# Editing a minibinder against a GCN5-related N-acetyltransferase

The target was a GCN5-related N-acetyltransferase from Candidatus Gottesmanbacteria: MEIRKAELSDIPELTTLGEKLIRYHEKLDRDYYQIKQEFHRYYETFLKEQLVNQHVYFLIAEENNRIIGFNISYLKPLFSWFVISTVGHISFIYVDDNFRGKKVGKKLIEQTVSWFREKGVKYIETFVDENNFPGKNAWKSYGFKEFKKYLRFDF

The starting design was an 85-residue minibinder: MIEEILEKIKEDVKKLAKEKYGGEISVKNLVEYIKEKYKILDVASNEYSAFPLSLEIKDEKGRVFVLGVYLQDGIVKDLWAVEEN

This is the structural model for those sequences.
């Protein structure tokens, strides 16, 4: 297994994997995560932006010329009145189901944490859905702790 | 190509920013500049965070691209661009 930065040639495969990740979340909240028929066009453009955005760290894990995991993280600005002006944020992490238990996610996160440390951030944040129990357990195993709640009102 | 378009936008924005507020431009003034030269087709943003703001725009030749905008407190800090397929 090799971890490297994503490249333009990776985008078709990453678009397919990104769809799988979002489809997983549809199972958690069908209507909230419902995607458009044009999803591949939108997501491909989004991935291209991540490749050229210098505030983004975009890693893939590769084995046998296949992408078995990826991580997209970025430097998130806070409101200008806070002393801490920037934090790390991990937007996406995907690990192939067939590679669970092989520490793919842990290795991706370790390298991402190292990058954030080089950038000098004090905190690294992420979101995980309340009923995504495998995701919550994974983040806890990476050393993350809950620090605030995100609340939604449904009509 | 897209690099030439991005560099033109960056150069124009840098000049405009110097005229108004000591070298920085607000997102409002960036959008005004973009509207003068391009057609805005769509806007995407995340109100929780000033990152990223993306403008889907069309030039005179019908090329569609996305201009990404890195914001802090409504001020433009960085720009990037990608072509749409």
């Amino acid at each position: 297994m090799e971890i490297r930065k994503a490249e333009l040639s990776d985008i078709p495969e990453l678009t397919t994997l990104g769809e799988k990740l979002i489809r997983y979340h549809e199972k958690l909240d069908r209507d909230y995560y419902q995607i458009k028929q044009e999803f591949h066009r939108y997501y491909e453009t989004f991935l291209k932006e991540q490749l050229v955005n210098q505030h983004v760290y975009f890693l893939i894990a590769e084995e046998n010329n296949r992408i078995i995991g990826f991580n997209i993280s970025y430097l998130k600005p806070l409101f200008s009145w806070f002393v801490i002006s920037t934090v790390g944020h991990i937007s996406f992490i995907y690990v192939d189901d067939n590679f669970r238990g092989k520490k793919v996610g842990k290795k991706l996160i370790e390298q991402t944490v190292s990058w954030f440390r080089e950038k000098g951030v004090k905190y690294i944040e992420t979101f995980v859905d309340e009923n995504n129990f495998p995701g919550k357990n994974a983040w806890k195993s990476y050393g993350f702790k809950e620090f605030k709640k995100y609340l939604r009102f449904d009509f | 190509m897209i690099e030439e378009i991005l560099e033109k936008i960056k150069e124009d924005v840098k000049k405009l920013a110097k005229e108004k507020y000591g070298g920085e431009i607000s997102v409002k003034n960036l959008v005004e500049y973009i509207k003068e030269k391009y057609k805005i087709l769509d806007v995407a943003s995340n109100e929780y965070s000033a990152f990223p703001l993306s403008l889907e725009i069309k030039d005179e030749k019908g090329r569609v691209f996305v201009l990404g905008v890195y914001l802090q407190d409504g001020i433009v800090k960085d720009l990037w661009a990608v072509e749409e397929n």

The site centred on a target helix bearing R41, T45, K48, E49 and V52. It continued through the loop at N53, Q54 and H55 to a strand and loop running from L75 to S80. The binder met this mixed polar and nonpolar surface with side chains from its strands and adjoining loops.

All structures and binding effects described here came from computation rather than experiment. Each step made one edit to the running best, and only edits that improved the prediction were kept.

## Step 1: Q72Y

Binder Q72, in strand 3, lay against target P77 and hydrogen-bonded to the backbone of L78 and S85. With tyrosine in its place, the design came out behind in the prediction. No reliable bound pose emerged, but a rigid ring probably could not reproduce the bonds made by the flexible glutamine.

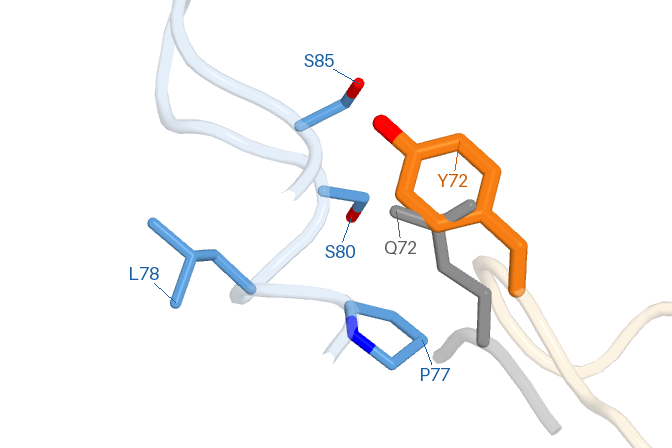
Q72Y is shown with the old side chain in gray, the new one in orange, and target P77, L78, S80 and S85 in blue. Only one of the repeated predictions is pictured each time, with dashes for its possible hydrogen bonds; the text counts only contacts that most of the models share.

## Step 2: Y70F

This edit removed the hydroxyl from binder Y70, a strand 3 residue that rested on target H55 and P77 and hydrogen-bonded to the L75 backbone. Predicted affinity decreased, and the binder's placement became uncertain. Since phenylalanine retained the ring, the missing bond to L75 was the likely cause.

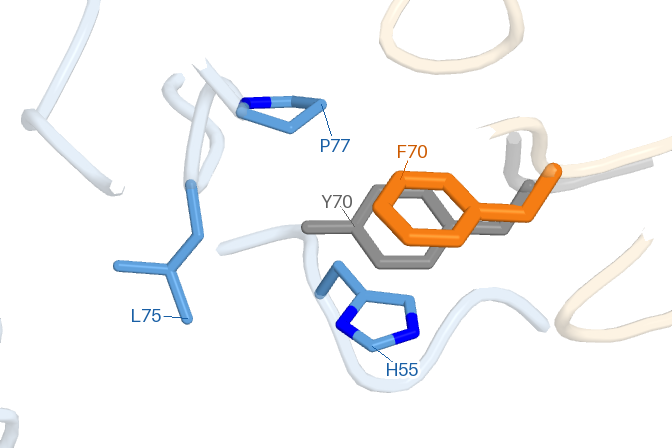
Y70F is shown with target H55, L75 and P77.

## Step 3: E83Q

Binder E83, in strand 4, only grazed target K48. Changed to its neutral counterpart glutamine, it gave a design that underperformed in silico and had no dependable pose. So marginal a contact did not explain the loss.

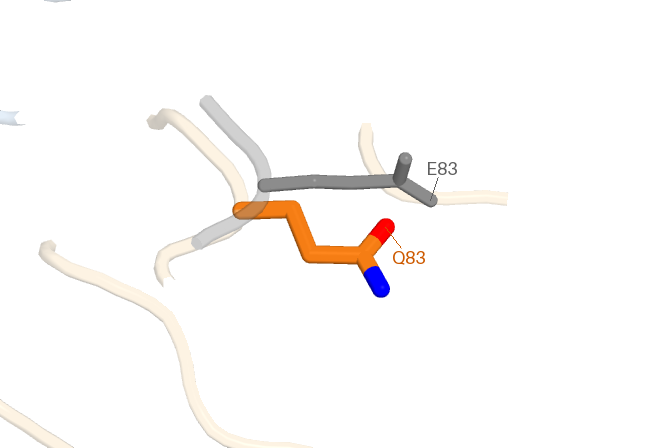
E83Q is shown with no target residue near enough to appear.

## Step 4: E83F

The same glutamate, at the fringe of target K48, was replaced by phenylalanine. Predicted affinity stayed about level, and the edit was not kept. F83 also brushed K48, while binder Q72 lost its bond to the target S85 backbone. A negative charge at position 83 therefore seemed dispensable.

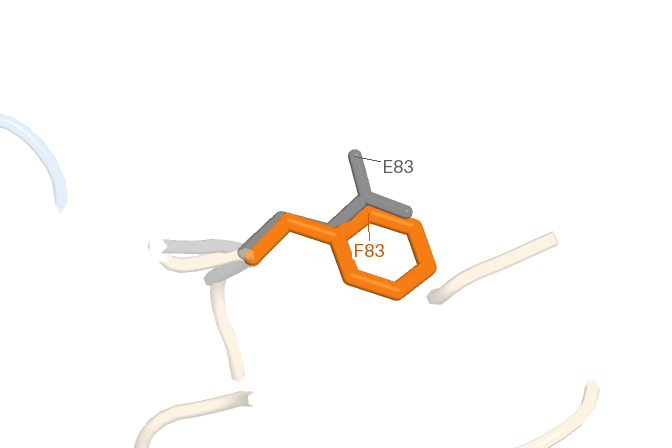
E83F is shown without any target residue in range.

## Step 5: V66T

Threonine replaced binder V66, which sat in strand 3 against target T45 and E49. The variant was predicted to bind more weakly and could not be placed with confidence. The two side chains have nearly the same shape, which suggested that a hydroxyl was a poor substitute for a methyl group against the helix.

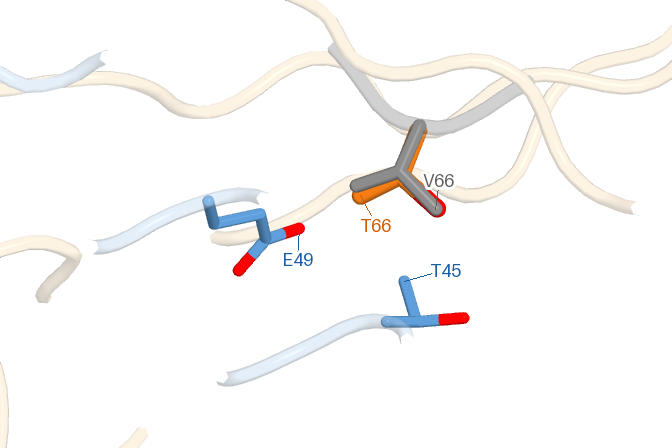
V66T appears beside target T45 and E49.

## Step 6: G68S

Binder G68, in strand 3, made only glancing contact with target E49 and was changed to serine. The design came out behind in the prediction, with its pose unresolved. There may have been too little room for even a small side chain.

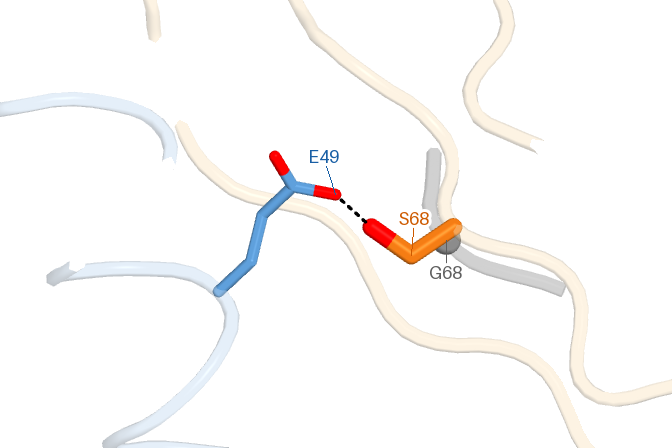
G68S appears beside target E49.

## Step 7: F51I

Binder F51, a loop residue resting against target N53, became isoleucine. The prediction was essentially unchanged, so phenylalanine stayed. I51 leaned on target E49 instead, apparently trading one packing contact for another of similar worth.

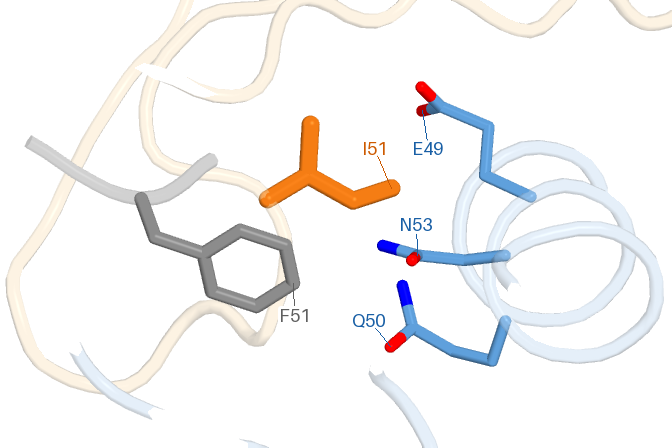
F51I is shown with target E49, Q50 and N53, the old binder overlaid on the new pose.

## Step 8: E83A

Alanine trimmed back binder E83, the faint neighbour of target K48. Predicted affinity decreased, and no trustworthy pose was found. With phenylalanine tolerated but glutamine and alanine disfavored, the contacts offered no explanation for this position.

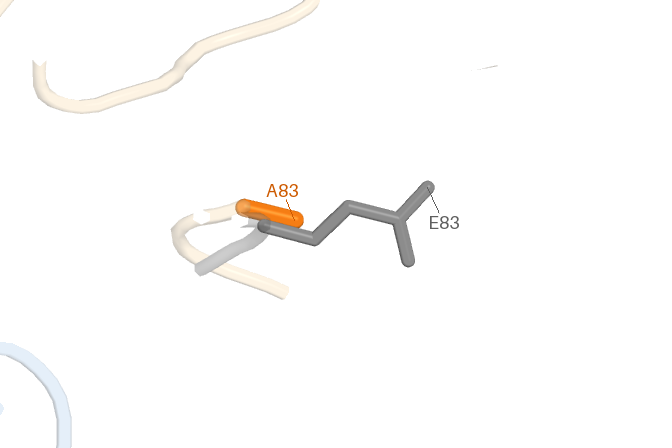
E83A is shown with no target residue close by.

## Step 9: Y70W

Tryptophan replaced binder Y70, the partner of target H55, P77 and the L75 backbone. This variant underperformed in silico and lacked a well-defined pose. Although indole can donate a hydrogen bond, its bulk and differently placed donor probably did not match the geometry of tyrosine.

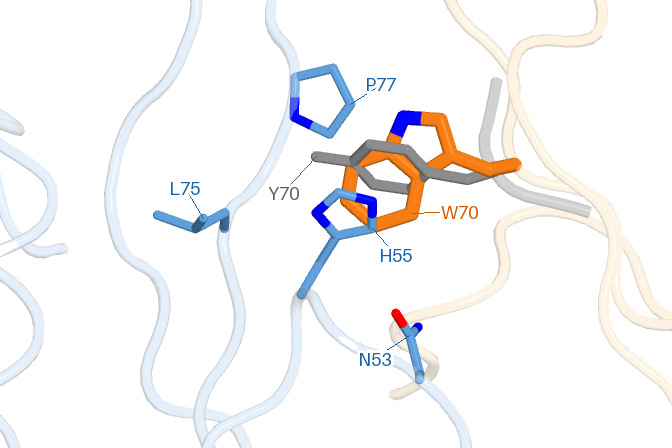
Y70W is shown among target N53, H55, L75 and P77.

## Step 10: N85Y

The binder's C-terminal N85, which had no persistent contact with the target, became tyrosine. The design performed about as well in silico as the running best and was not adopted. Y85 merely skimmed target R41 and K48, presumably too lightly to matter.

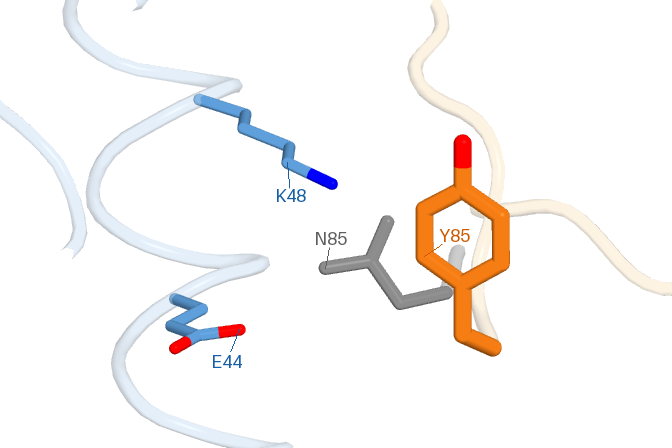
N85Y appears with target E44 and K48.

## Step 11: S54Q

Binder S54, in strand 2, hydrogen-bonded to target E49. Lengthening it to glutamine produced a design predicted to bind more weakly. The bound arrangement was uncertain, but the longer side chain may have overshot a carboxylate that serine reached comfortably.

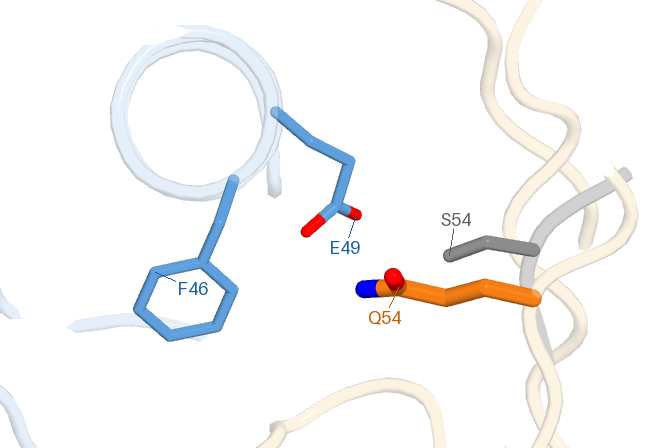
S54Q is shown with target F46 and E49.

## Step 12: G68K

Lysine was placed at binder G68, just within reach of target E49. The variant came out behind in the prediction and had no reliable pose. A salt bridge was chemically conceivable, but the losses with both serine and lysine pointed to a need for glycine's small size or backbone freedom.

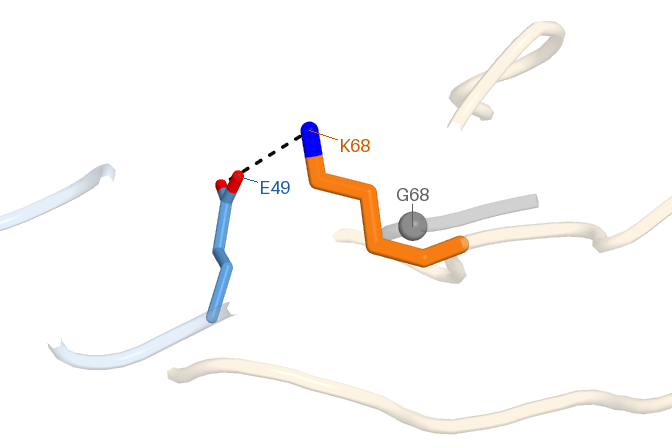
G68K is shown next to target E49.

## Step 13: A44I

Binder A44, in strand 1, had no lasting contact with the target and was enlarged to isoleucine. Predicted affinity increased, and this design became the running best. I44 had no lasting contact either, so the contacts did not account for the gain. Isoleucine favors strands more than alanine does and may have steadied the binder's sheet.

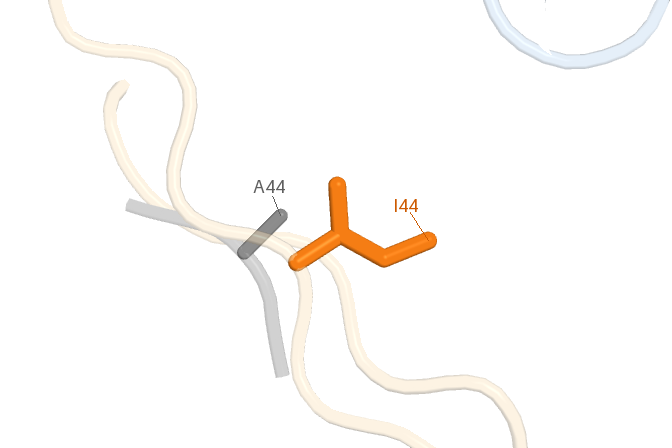
A44I is shown with no target residue near enough to draw.

## Step 14: E84N

In the design now carrying A44I, binder loop residue E84 formed a salt bridge with target R41. Substituting asparagine made the design underperform in silico and left its placement doubtful. A shorter, neutral side chain could not preserve the charge pair, which was the likely cost.

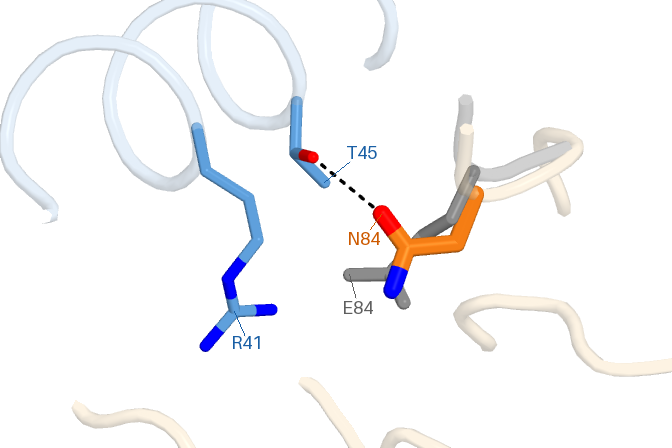
E84N appears with target R41 and T45.

## Step 15: F51S

Serine replaced binder F51, which in the running best lay against target E49 and Q50. The variant was predicted to bind more tightly, and F51S was carried forward with A44I.

S51 hydrogen-bonded to E49. Nearby, binder N46 gained contact with target F46, and binder Y48 with target H89. A small hydroxyl-bearing residue plausibly suited the carboxylate and let the loop settle onto the target. Isoleucine, tried before A44I was present, had offered no such bond.

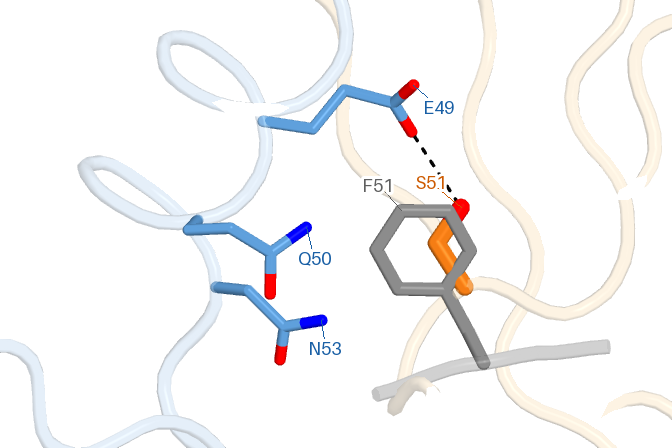
F51S is shown with target E49, Q50 and N53.

## Step 16: Y70E

Glutamate replaced binder Y70, which still rested on target H55 and P77 and bonded to the L75 backbone. Predicted affinity decreased sharply.

E70 kept only a faint contact with H55. Binder D78 lost its hydrogen bonds to target Q54 and H55, although binder Q72 gained one to target S80. Removing the ring and adding a negative charge near D78 probably disrupted the wider patch. All three replacements were consistent with a need for both tyrosine's ring and its hydroxyl.

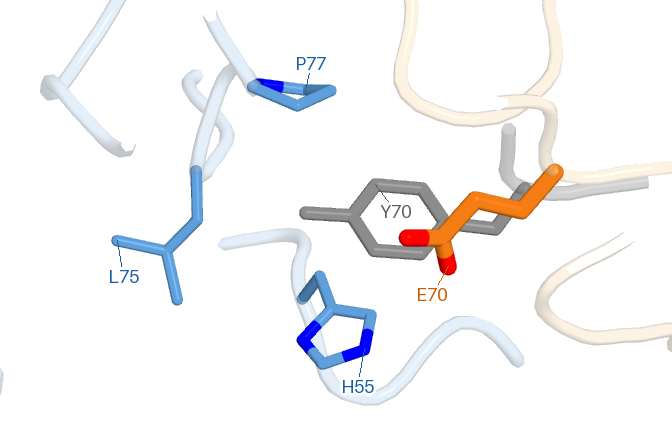
Y70E appears with target H55, L75 and P77.

## Step 17: V82F

Binder V82, in strand 4, nestled among target K48, E49 and V52 and was enlarged to phenylalanine. The design came out far behind in the prediction.

F82 touched T45, K48 and E49 but no longer V52. Binder S49 lost contact with target F46, and binder S54 lost its bond to E49. The ring seemed to have wedged the binder away from its close fit to the helix.

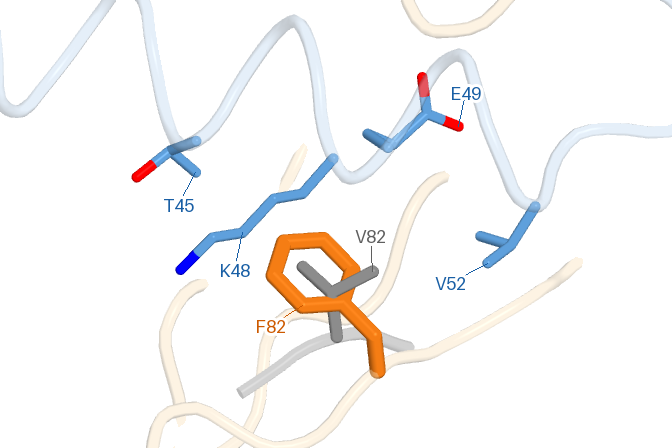
V82F is shown among target T45, K48, E49 and V52.

## Step 18: V82E

The same valine, set against target K48, E49 and V52, became glutamate. This variant was predicted to bind much more weakly, and no convincing pose emerged. Any attraction to K48 was probably outweighed by burying a charge near E49. Together with V82F, the result argued for a compact nonpolar residue.

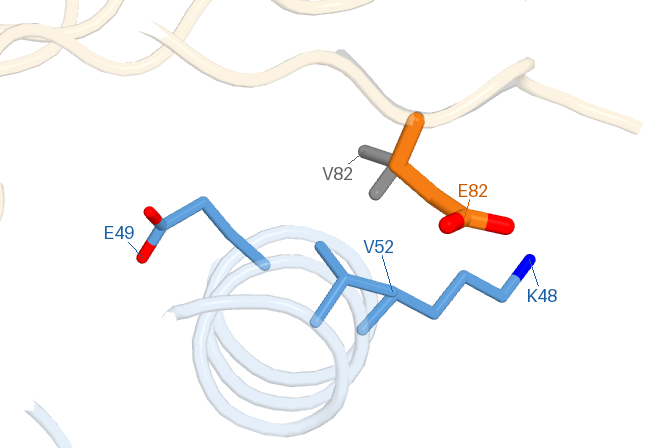
V82E appears with target K48, E49 and V52.

## Step 19: W80V

Valine replaced binder W80, a strand 4 residue that in the running best hydrogen-bonded to target E49 and lay against E49, V52 and N53. The variant outperformed the running best in silico and took its place.

V80 retained the contacts with V52 and N53 and gave up those with E49. A smaller, strand-favoring side chain may have fitted the helix more easily, while binder S51 and S54 still supplied E49 with hydrogen bonds.

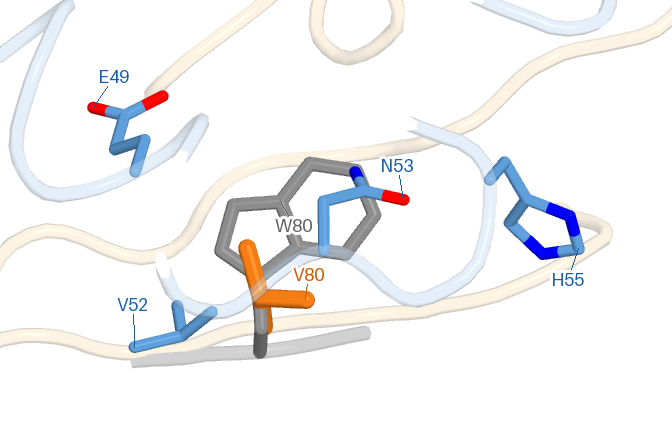
W80V is shown with target E49, V52, N53 and H55.

## The final design: A44I/F51S/W80V

The overall best design had this sequence: MIEEILEKIKEDVKKLAKEKYGGEISVKNLVEYIKEKYKILDVISNEYSASPLSLEIKDEKGRVFVLGVYLQDGIVKDLVAVEEN

It came out far ahead of the start in the prediction, with a confidently modelled interface. Strand 1 and the following loop now added to the footprint. Binder D42 hydrogen-bonded to target Y42, and I44 rested against the same residue. Binder Y48 lay on target H89 and F127, while the backbones of binder Y48 and S49 bonded to target S91 and Y74, respectively.

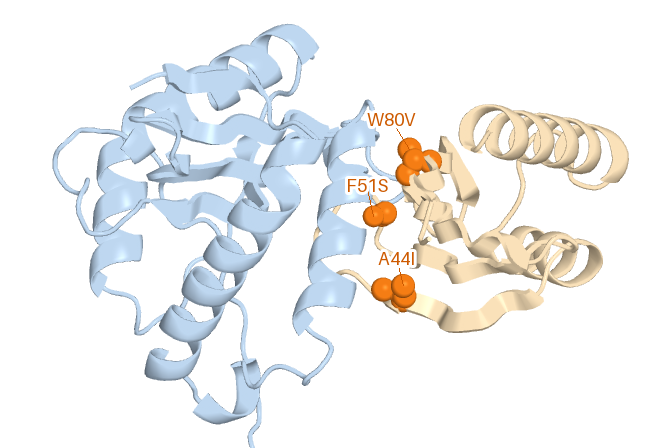
The whole final complex is shown with the target in pale blue, the binder in pale orange, and the side chains changed by A44I/F51S/W80V as orange spheres.

## What this target wants from a binder

Along the target helix, the predictions favored compact binder side chains: valine at 66, 80 and 82 against T45, K48, E49 and V52, and glycine at 68. Target E49 was best served by short hydrogen-bond donors, the serines at binder positions 51 and 54. Isoleucine was preferred to alanine at 44, though the reason remained uncertain.

On either side, the predictions favored specific polar partners. Binder Y70 combined ring packing on target H55 and P77 with a bond to the L75 backbone, Q72 reached the target L78 backbone, and E84 paired with target R41. Binder E56, D73 and D78 also made polar contacts, but no edit tested them.

The changes to avoid, by these predictions, were extra bulk at 54, 68 or 82, polarity at 66, negative charge at 70 or 82, and loss of the charge at 84. Other aromatics at 70, tyrosine at 72, and glutamine or alanine at 83 were also disfavored.